# A minibinder for Sarcocystidae calmodulin

Target sequence: MSSDADIQMAFQDCSEGSKIPAAKVGAAARLAGASPSNGEVAEFAGKMSGGVDLAAFKTFCNATQHKDDDPNDLKELFKAADIGGSGKIGRTAMKNILQGFGEPLTDAEFEAIAKDFLRDNGENVDYAAMMAAIIQS

Starting binder sequence: SRRRLSAAEEAREARWEYFLKGLYEIVKELDPDDEEDLERKLEALKKILKRKFGFDDEELEDVDEFMDKVAKGEGPDLDDFLDDIRRKRRRR

Backbone model:
Amino acid sequence: MSSDADIQMAFQDCSEGSKIPAAKVGAAARLAGASPSNGEVAEFAGKMSGGVDLAAFKTFCNATQHKDDDPNDLKELFKAADIGGSGKIGRTAMKNILQGFGEPLTDAEFEAIAKDFLRDNGENVDYAAMMAAIIQS
Amino acid sequence: SRRRLSAAEEAREARWEYFLKGLYEIVKELDPDDEEDLERKLEALKKILKRKFGFDDEELEDVDEFMDKVAKGEGPDLDDFLDDIRRKRRRR
């Protein structure tokens, strides 16, 4: 999830003058931690031919927070990664994938969430059970 | 070695890089002789990279080529590949 500080820093990194060029708004939003689809980027960029100021950029980032973080996308990835249909993936792979979809987790944070879903002496994770528990927050 | 980078710099390095690192670990375990299974997994990956992280077609092709080599036990170092992708995304 992107913060206001992340949005402002991404804006500074990607702006030319006082605005982000429309062609860069998707990359800038993803740098800020938003998750716009390519369709959302194209539609928004098409409306902003003169470039995107900070207020419009912030609105776009907030409107596209986690829109593409559909649990079904992660389920599809985990199923594809589960080579033998075991219901498990490697512990390191699980940690890295979750950190890519959300805020970075410390090792302690990952371990606290994962501890009840580790299998095979801690080598693997029951990804479906862990995701179900995370979603029930 | 925890760095106190700007939040934007940490977000850039943490999100898509972590995702690709996780996938690298998965692809290393795939059977290199099962090309159809590899292709299916790479298609699922490319959809997510495109939708969540905004990878363009050039970047997706680079990922596809890299992961094909990884599955065969070949290819450049992961850190070098991530550096290359990082540079291309900064140009955009």
């Amino acid at each position: 999830m992107s913060s206001d500080a992340d949005i402002q820093m991404a804006f500074q990194d990607c702006s030319e003058g006082s605005k982000i060029p429309a062609a860069k708004v998707g990359a800038a939003a993803r740098l800020a931690g938003a998750s716009p689809s390519n369709g959302e980027v194209a539609e928004f960029a098409g409306k902003m031919s003169g470039g995107v100021d900070l207020a419009a950029f912030k609105t776009f980032c907030n409107a596209t927070q986690h829109k593409d973080d559909d649990p079904n996308d992660l389920k599809e990835l985990f199923k594809a990664a589960d080579i033998g249909g075991s219901g498990k993936i490697g512990r390191t792979a699980m940690k890295n994938i979750l950190q890519g979809f959300g805020e970075p987790l410390t090792d302690a944070e990952f371990e606290a969430i994962a501890k009840d879903f580790l299998r095979d002496n801690g080598e693997n994770v029951d990804y479906a059970a862990m995701m179900a528990a995370i979603i029930q927050s | 070695s925890r760095r106190r980078l700007s939040a934007a710099e940490e977000a850039r390095e943490a999100r898509w890089e972590y995702f690709l690192k996780g996938l690298y670990e998965i692809v290393k375990e795939l059977d290199p002789d099962d090309e159809e299974d590899l292709e299916r997994k790479l298609e699922a990956l490319k959809k997510i990279l495109k939708r969540k992280f905004g990878f363009d077609d050039e970047e997706l092709e680079d990922v596809d080529e890299f992961m094909d080599k990884v599955a065969k036990g070949e290819g450049p170092d992961l850190d070098d590949f991530l550096d290359d992708i990082r540079r291309k995304r900064r140009r955009r």

The target is calmodulin from the Sarcocystidae, and the binder is a 92-residue miniprotein. The site on the target combines an acidic stretch (Asp68, Asp69, Asp70, Asp73 and Glu76) with a nonpolar surface (Leu77, Ala80, Ala81, Ile83, Ala93 and Ile97). It also takes in the end of a helix, where Gln99, Gly100 and Phe101 lead into a loop.

All structures and changes in binding described here come from computation, and none from laboratory measurement. Each mutant is made from, and compared with, the best design so far, called the template.

## p.Ala44Pro/p.Arg51Lys

With these two swaps in helix 2, the binder is predicted to bind far more tightly. The starting design cannot be placed reliably on the target, whereas the mutant settles into a defined position. Its Pro44 rests against target Glu76, Leu77 and Ala80, and its Lys51 forms salt bridges with target Asp70 and Asp73. A compact ring plausibly suits the nonpolar surface, and an amine the acidic stretch, but their contributions cannot be separated. Both swaps enter the template.

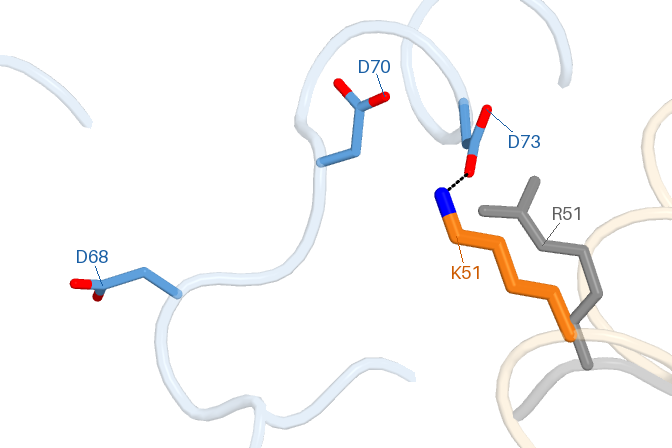
The p.Arg51Lys swap, with the old side chain in gray, the new one in orange, and target Asp68, Asp70 and Asp73 in blue. Only one of the repeated predictions is pictured each time, with dashes for its possible hydrogen bonds; the text counts only contacts that most of the models share.

## p.Phe19Gln/p.Lys50Gln

Glutamine at both positions makes a poorer predicted binder. Phe19, in binder helix 1, lies against target Leu77 and Ile97. In a shifted pose, Gln19 instead hydrogen-bonds to the Ile97 backbone and touches Gly100, while binder Glu25 leaves target Thr92. Position 50, in helix 2, has no lasting contact in either form, so lost hydrophobic packing at position 19 is the likelier cause.

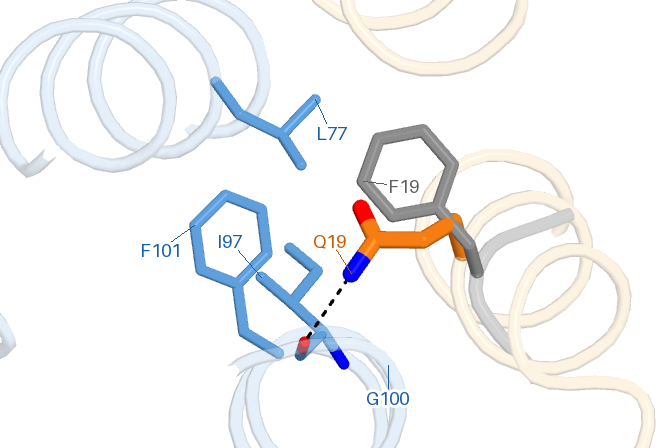
The p.Phe19Gln swap, with target Leu77, Ile97, Gly100 and Phe101.

## p.Arg15Leu

This single swap in helix 1 is strongly disfavored by the calculation. The template's Arg15 lies over target Gly100 and donates a hydrogen bond to the backbone of Phe101. With leucine, no dependable binding arrangement emerges. The end of a helix typically exposes backbone carbonyls, and leucine's inability to hydrogen-bond to them through its side chain may explain the loss.

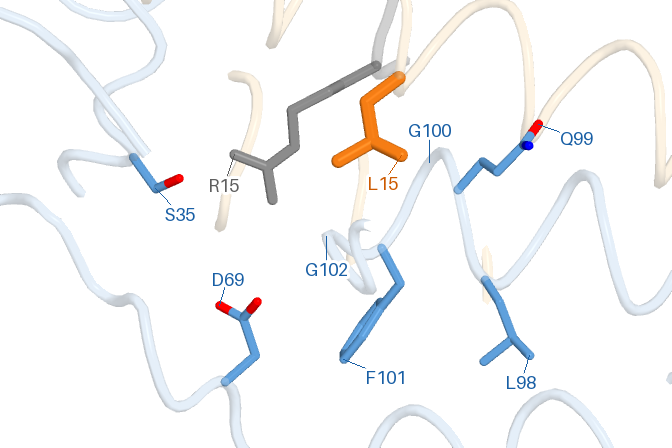
The p.Arg15Leu swap, overlaid on the template's pose near target Gln99, Gly100 and Phe101.

## p.Arg12Ile/p.Arg15Leu

Replacing both arginines gives a mutant predicted to bind far more weakly. Binder Arg12, also in helix 1, has no persistent partner, while Arg15 engages target Gly100 and Phe101. The complex is again poorly defined. Since p.Arg15Leu does this unaided, the result says little about position 12.

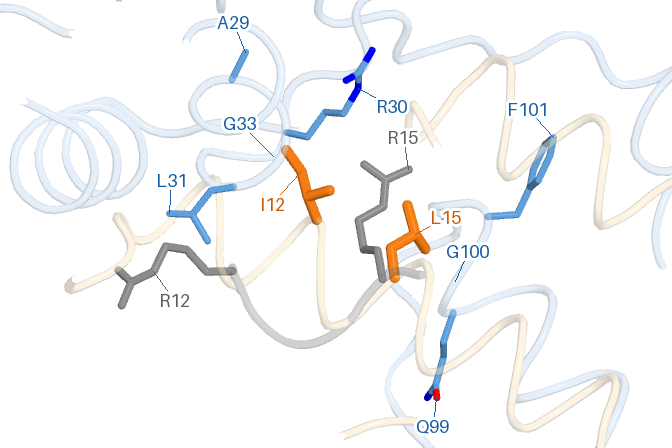
The p.Arg12Ile/p.Arg15Leu swaps, overlaid on the template's pose near target Arg30, Leu31, Gly100 and Phe101.

## p.Arg15Ser/p.Glu25Asn

This helix 1 pair underperforms in silico by a wide margin. Besides Arg15, it removes binder Glu25, which touches target Thr92 and hydrogen-bonds to Asn96 and the Ala93 backbone. The mutant finds no convincing position. Serine may be too short to stand in for arginine, although either swap could contribute.

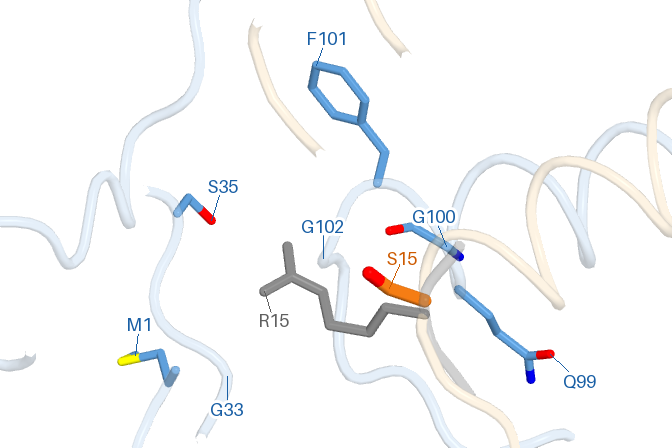
The p.Arg15Ser swap, overlaid on the template's pose near target Gln99, Gly100 and Phe101.

## p.Tyr18Asn/p.Gly54Asp

Together, these swaps yield a better predicted binder. In helix 1, Asn18 touches target Gln99 just as tyrosine does, and binder loop position 54 holds no regular contact before or after. The pose adjusts, bringing binder Glu25 against target Ala93, but the contacts offer no clear explanation for the gain. Both swaps are carried forward.

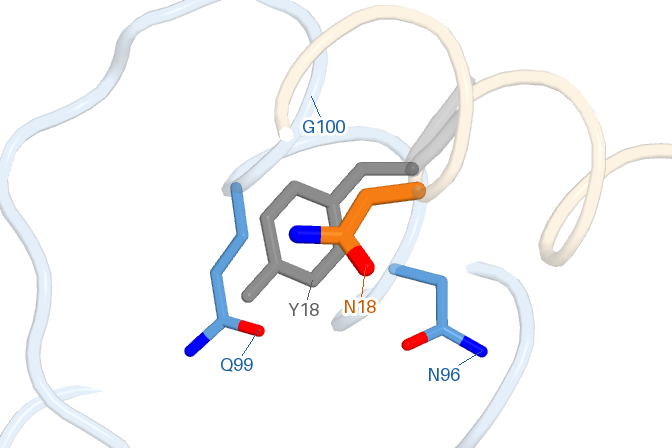
The p.Tyr18Asn swap, with target Asn96, Gln99 and Gly100.

## p.Asp34Ser/p.Pro44Ala

The calculation heavily disfavors this combination. Binder loop residue Asp34 touches target Ile83, and serine does not. Position 44, restored to alanine, trades target Ala80 for Leu77. As the binder shifts, its Leu45 loses target Ala80 and Ala81, and new contacts, including a salt bridge from binder Lys47 to target Asp73, do not compensate. Proline may help seat helix 2, but the loop swap could also be responsible.

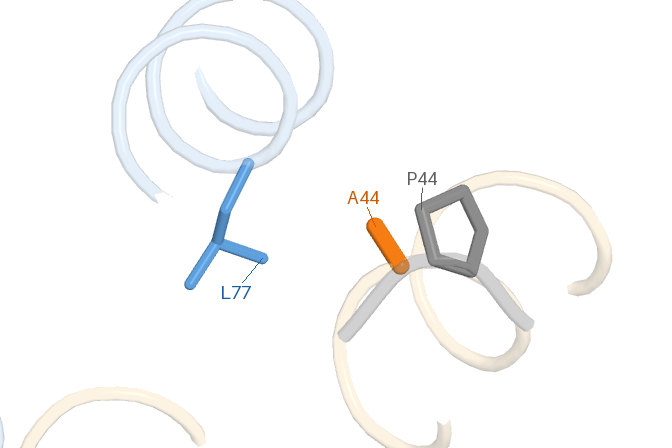
The p.Pro44Ala swap, with target Leu77.

## p.Glu9Asn/p.Phe19Tyr

This helix 1 mutant performs about as well as the template in silico. Position 9 has no stable contact either way. Tyr19 preserves phenylalanine's packing against target Leu77 and Ile97 and also reaches Gly100 and Phe101, suggesting that either aromatic ring will serve. The pose shifts, with gains elsewhere but a loss of binder Leu45's packing. Neither swap is retained.

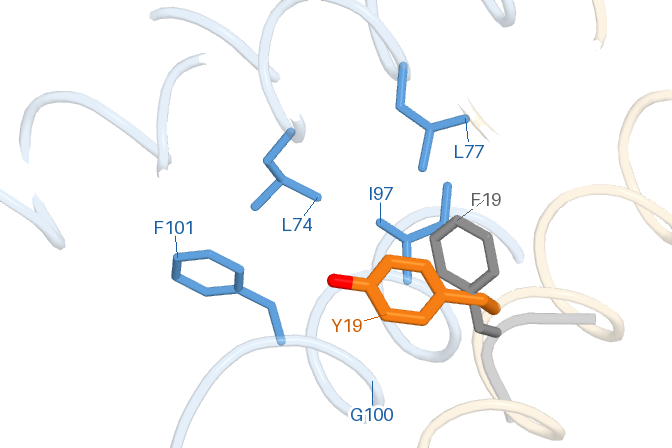
The p.Phe19Tyr swap, with target Leu74, Leu77, Ile97, Gly100 and Phe101.

## p.Arg15Leu/p.Lys52Leu

The double leucine mutant is a far poorer predicted binder. In the template, Arg15 covers target Gly100, while Lys52 in helix 2 pairs with target Asp69, lies against Phe101 and hydrogen-bonds to its backbone. Without them, the binder's placement becomes uncertain. The earlier effect of p.Arg15Leu alone prevents any separate judgment of position 52 here.

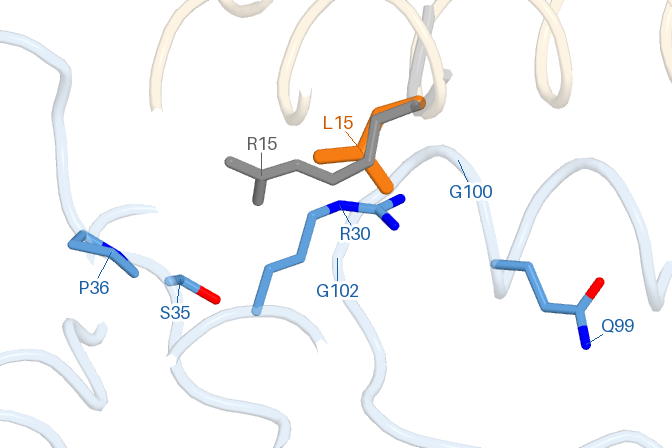
The p.Arg15Leu swap, overlaid on the template's pose near target Gln99, Gly100 and Gly102.

## p.Ala7Val

Valine at position 7 leaves predicted binding essentially unchanged. This early part of helix 1 makes no sustained contact through either side chain, which probably explains the tolerance. In the adjusted pose, binder Arg15 gains target Pro104 and binder Leu45 loses target Ala81. The template keeps alanine.

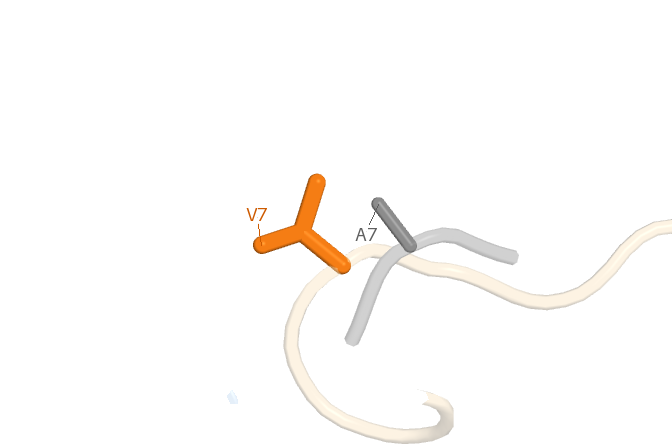
The p.Ala7Val swap, with no target residue near enough to be drawn.

## p.Lys52Leu

Carrying this swap alone, the binder is predicted to bind much more weakly. The pose shifts, and although Leu52 still touches target Phe101, it can form neither the hydrogen bond to that residue's backbone nor the salt bridge to Asp69. Nonpolar contact thus appears insufficient here, pointing to lysine's amino group as the important feature.

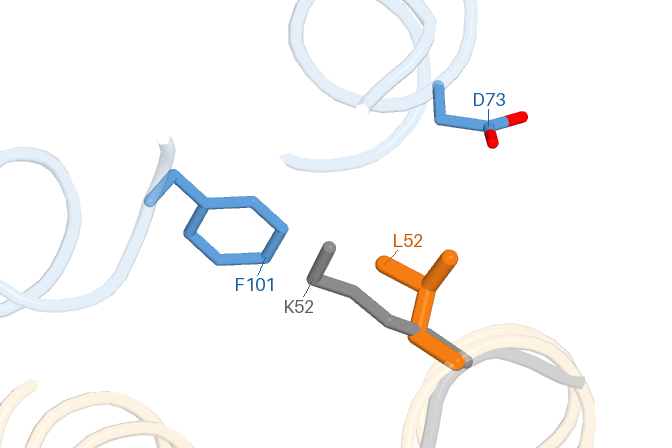
The p.Lys52Leu swap, with target Asp73 and Phe101.

## p.Arg15Asn/p.Leu45Tyr

This mutant underperforms the template in silico. Asn15 maintains contact with target Gly100. In binder helix 2, Leu45 spans target Leu77, Ala80 and Ala81, whereas Tyr45 meets only Leu77 in an altered pose. The ring may be too bulky, or asparagine too short, and the paired swaps leave both possibilities open.

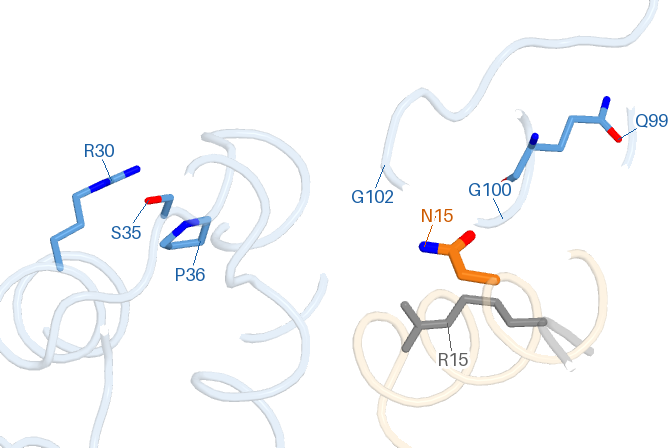
The p.Arg15Asn swap, with target Gln99, Gly100 and Gly102.

## p.Leu45Gly

Glycine at position 45 is favored by the calculation. It gives up leucine's packing against target Leu77, Ala80 and Ala81, and only grazes Leu77. However, binder Leu23 now reaches target Leu77, and binder Pro44 meets both Glu76 and Leu77, although binder Ile26 loses target Ala93. Glycine usually destabilizes a helix, but here removing a side chain may let its neighbors fit more closely. The swap joins the template.

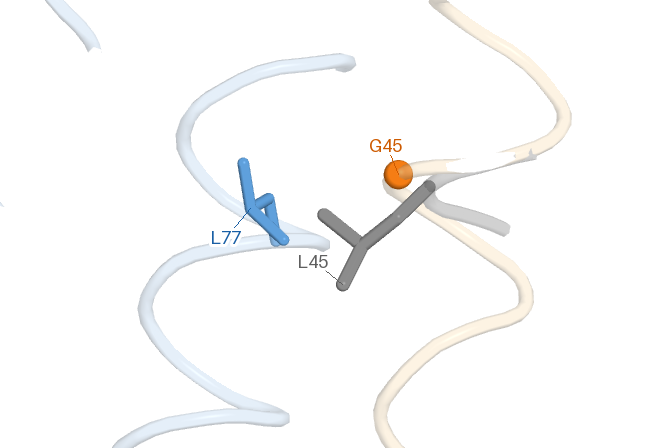
The p.Leu45Gly swap, with target Leu77.

## p.Phe19Ser

Serine at position 19 makes a much poorer predicted binder. It touches target Gly100 and Phe101 and hydrogen-bonds to the Gly100 backbone, but the ring's contacts with Leu77 and Ile97 disappear. Binder Leu23 also loses target Leu77, amid other rearrangements. As with glutamine, a new hydrogen bond seems a poor exchange for covering this hydrophobic patch.

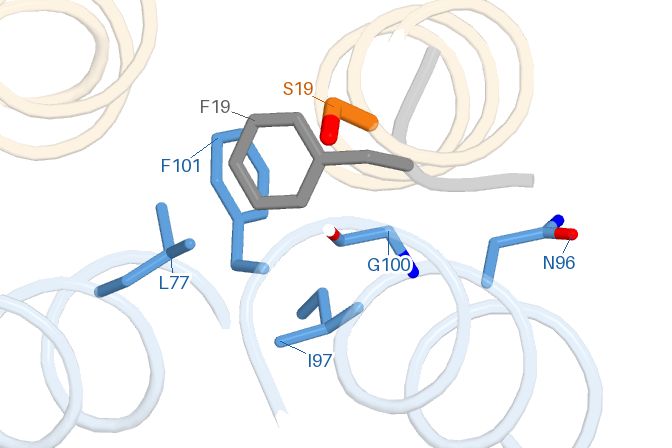
The p.Phe19Ser swap, with target Leu77, Ile97, Gly100 and Phe101.

## p.Glu9Phe/p.Lys52Trp

With these two aromatic residues, the mutant is expected to bind far more weakly. Position 9 merely brushes the target in either form. In a shifted pose, Trp52 lies against target Lys67, Asp68 and Phe101 and hydrogen-bonds to Asp73, but lacks lysine's salt bridge to Asp69. The result echoes p.Lys52Leu and suggests that bulk cannot replace the charged amine, though the swap is not tested alone.

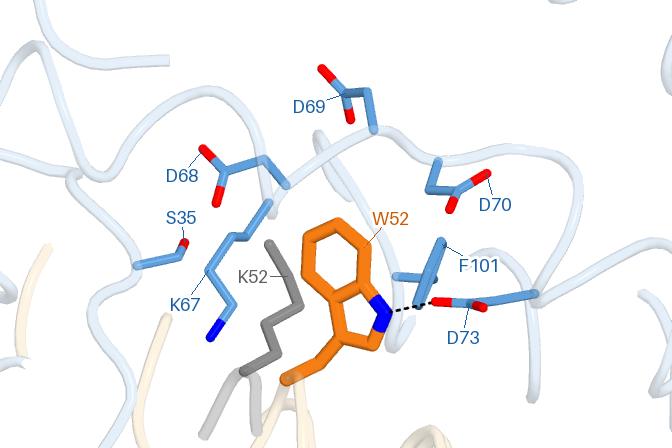
The p.Lys52Trp swap, with target Lys67, Asp68, Asp69, Asp73 and Phe101.

## p.Leu23Ile/p.Pro44Asp

The calculation disfavors this pair. In binder helix 1, Ile23 retains leucine's contact with target Leu77. Asp44 still touches target Glu76 and Leu77, but loses Ala80 and brings its carboxylate close to that of Glu76. Repulsion between the negative charges is a plausible cause, although an effect of isoleucine cannot be excluded.

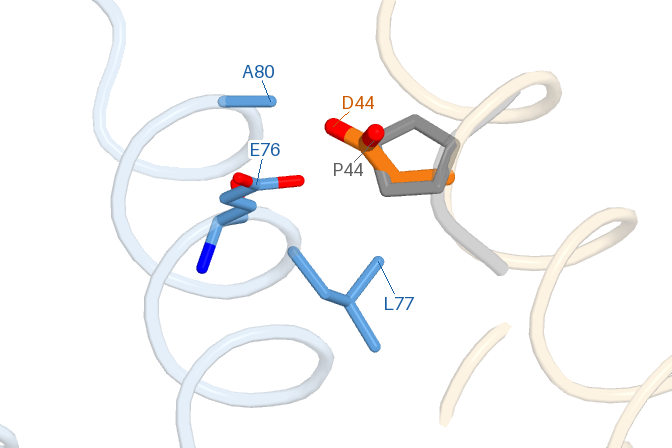
The p.Pro44Asp swap, with target Glu76, Leu77 and Ala80.

## p.Lys41Ile

This helix 2 mutant outperforms the template in silico. Where Lys41 touches target Ile83, isoleucine settles on Ala80 and Ala81. Binder Asp37 takes over the Ile83 contact and binder Ile26 regains target Ala93, while binder Pro44 leaves Ala80. A branched hydrocarbon probably matches the two alanine methyl groups better than a flexible, charged chain does. The swap is kept.

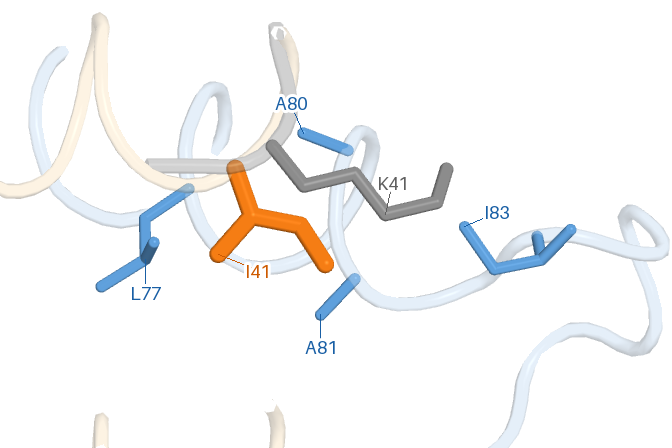
The p.Lys41Ile swap, with target Leu77, Ala80, Ala81 and Ile83.

## p.Ile48Val/p.Lys52Arg

These conservative swaps in helix 2 produce a poorer predicted binder. Ile48 spans target Asp73, Leu77 and Phe101, while the shorter valine reaches only Asp73. Arg52 still touches target Phe101 and forms a salt bridge with Asp69, which lysine lacks in this template, but its hydrogen bond goes to the backbone of Asp68 instead of Phe101. Either the reduced packing or the redirected bond could account for the loss, and neither swap is adopted.

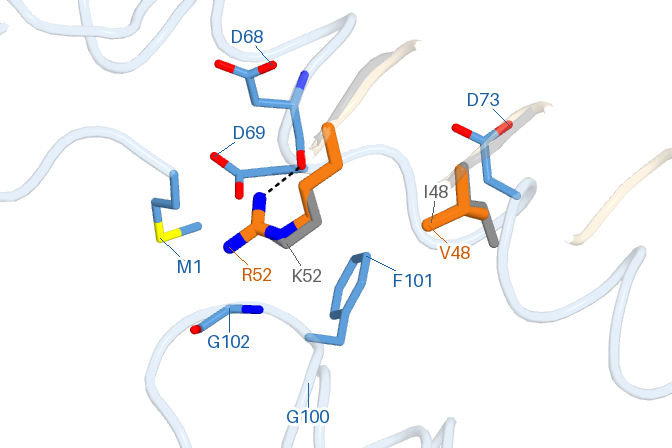
The p.Ile48Val/p.Lys52Arg swaps, with target Asp68, Asp69, Asp73 and Phe101.

## The resulting design

The best design overall is p.Tyr18Asn/p.Lys41Ile/p.Ala44Pro/p.Leu45Gly/p.Arg51Lys/p.Gly54Asp. It is predicted to bind far more tightly than the starting binder, through a confidently modelled interface.

Final binder sequence: SRRRLSAAEEAREARWENFLKGLYEIVKELDPDDEEDLERILEPGKKILKKKFDFDDEELEDVDEFMDKVAKGEGPDLDDFLDDIRRKRRRR

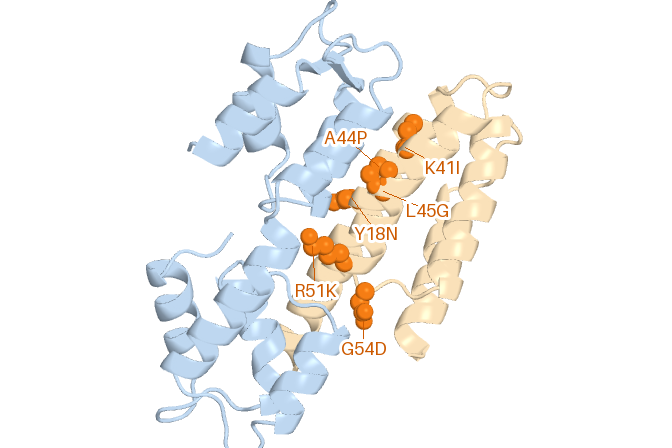
The whole final complex, with the target in pale blue, the binder in pale orange and the side chains that differ from the start as orange spheres.

## What this target wants from a binder

Around target Gly100 and Phe101, the predictions favor long, positively charged hydrogen-bond donors. Binder Arg15 engages the target backbone from Gly100 to Gly102, and binder Lys52 that of Phe101. Leucine at either position carries a large computed penalty.

Over the nonpolar surface, they favor hydrophobic side chains of suitable size: an aromatic ring at binder position 19 for target Leu77 and Ile97, and isoleucine at position 41 for target Ala80 and Ala81. Binder Leu23, Ile26, Leu30, Pro44 and Ile48 complete this face. Larger is not always better, since glycine is preferred to leucine at position 45.

Along the acidic stretch, the favored design presents positive charge, with binder Lys47 pairing with target Asp73 and Glu76, and binder Lys51 with Asp73.

The predictions argue against replacing the ring at binder position 19 with a small polar group, or the donors at 15 and 52 with nonpolar ones. Less certainly, because the evidence comes from paired swaps, they also discourage alanine or an acid at 44, a bulky ring at 45 and a shorter side chain at 48.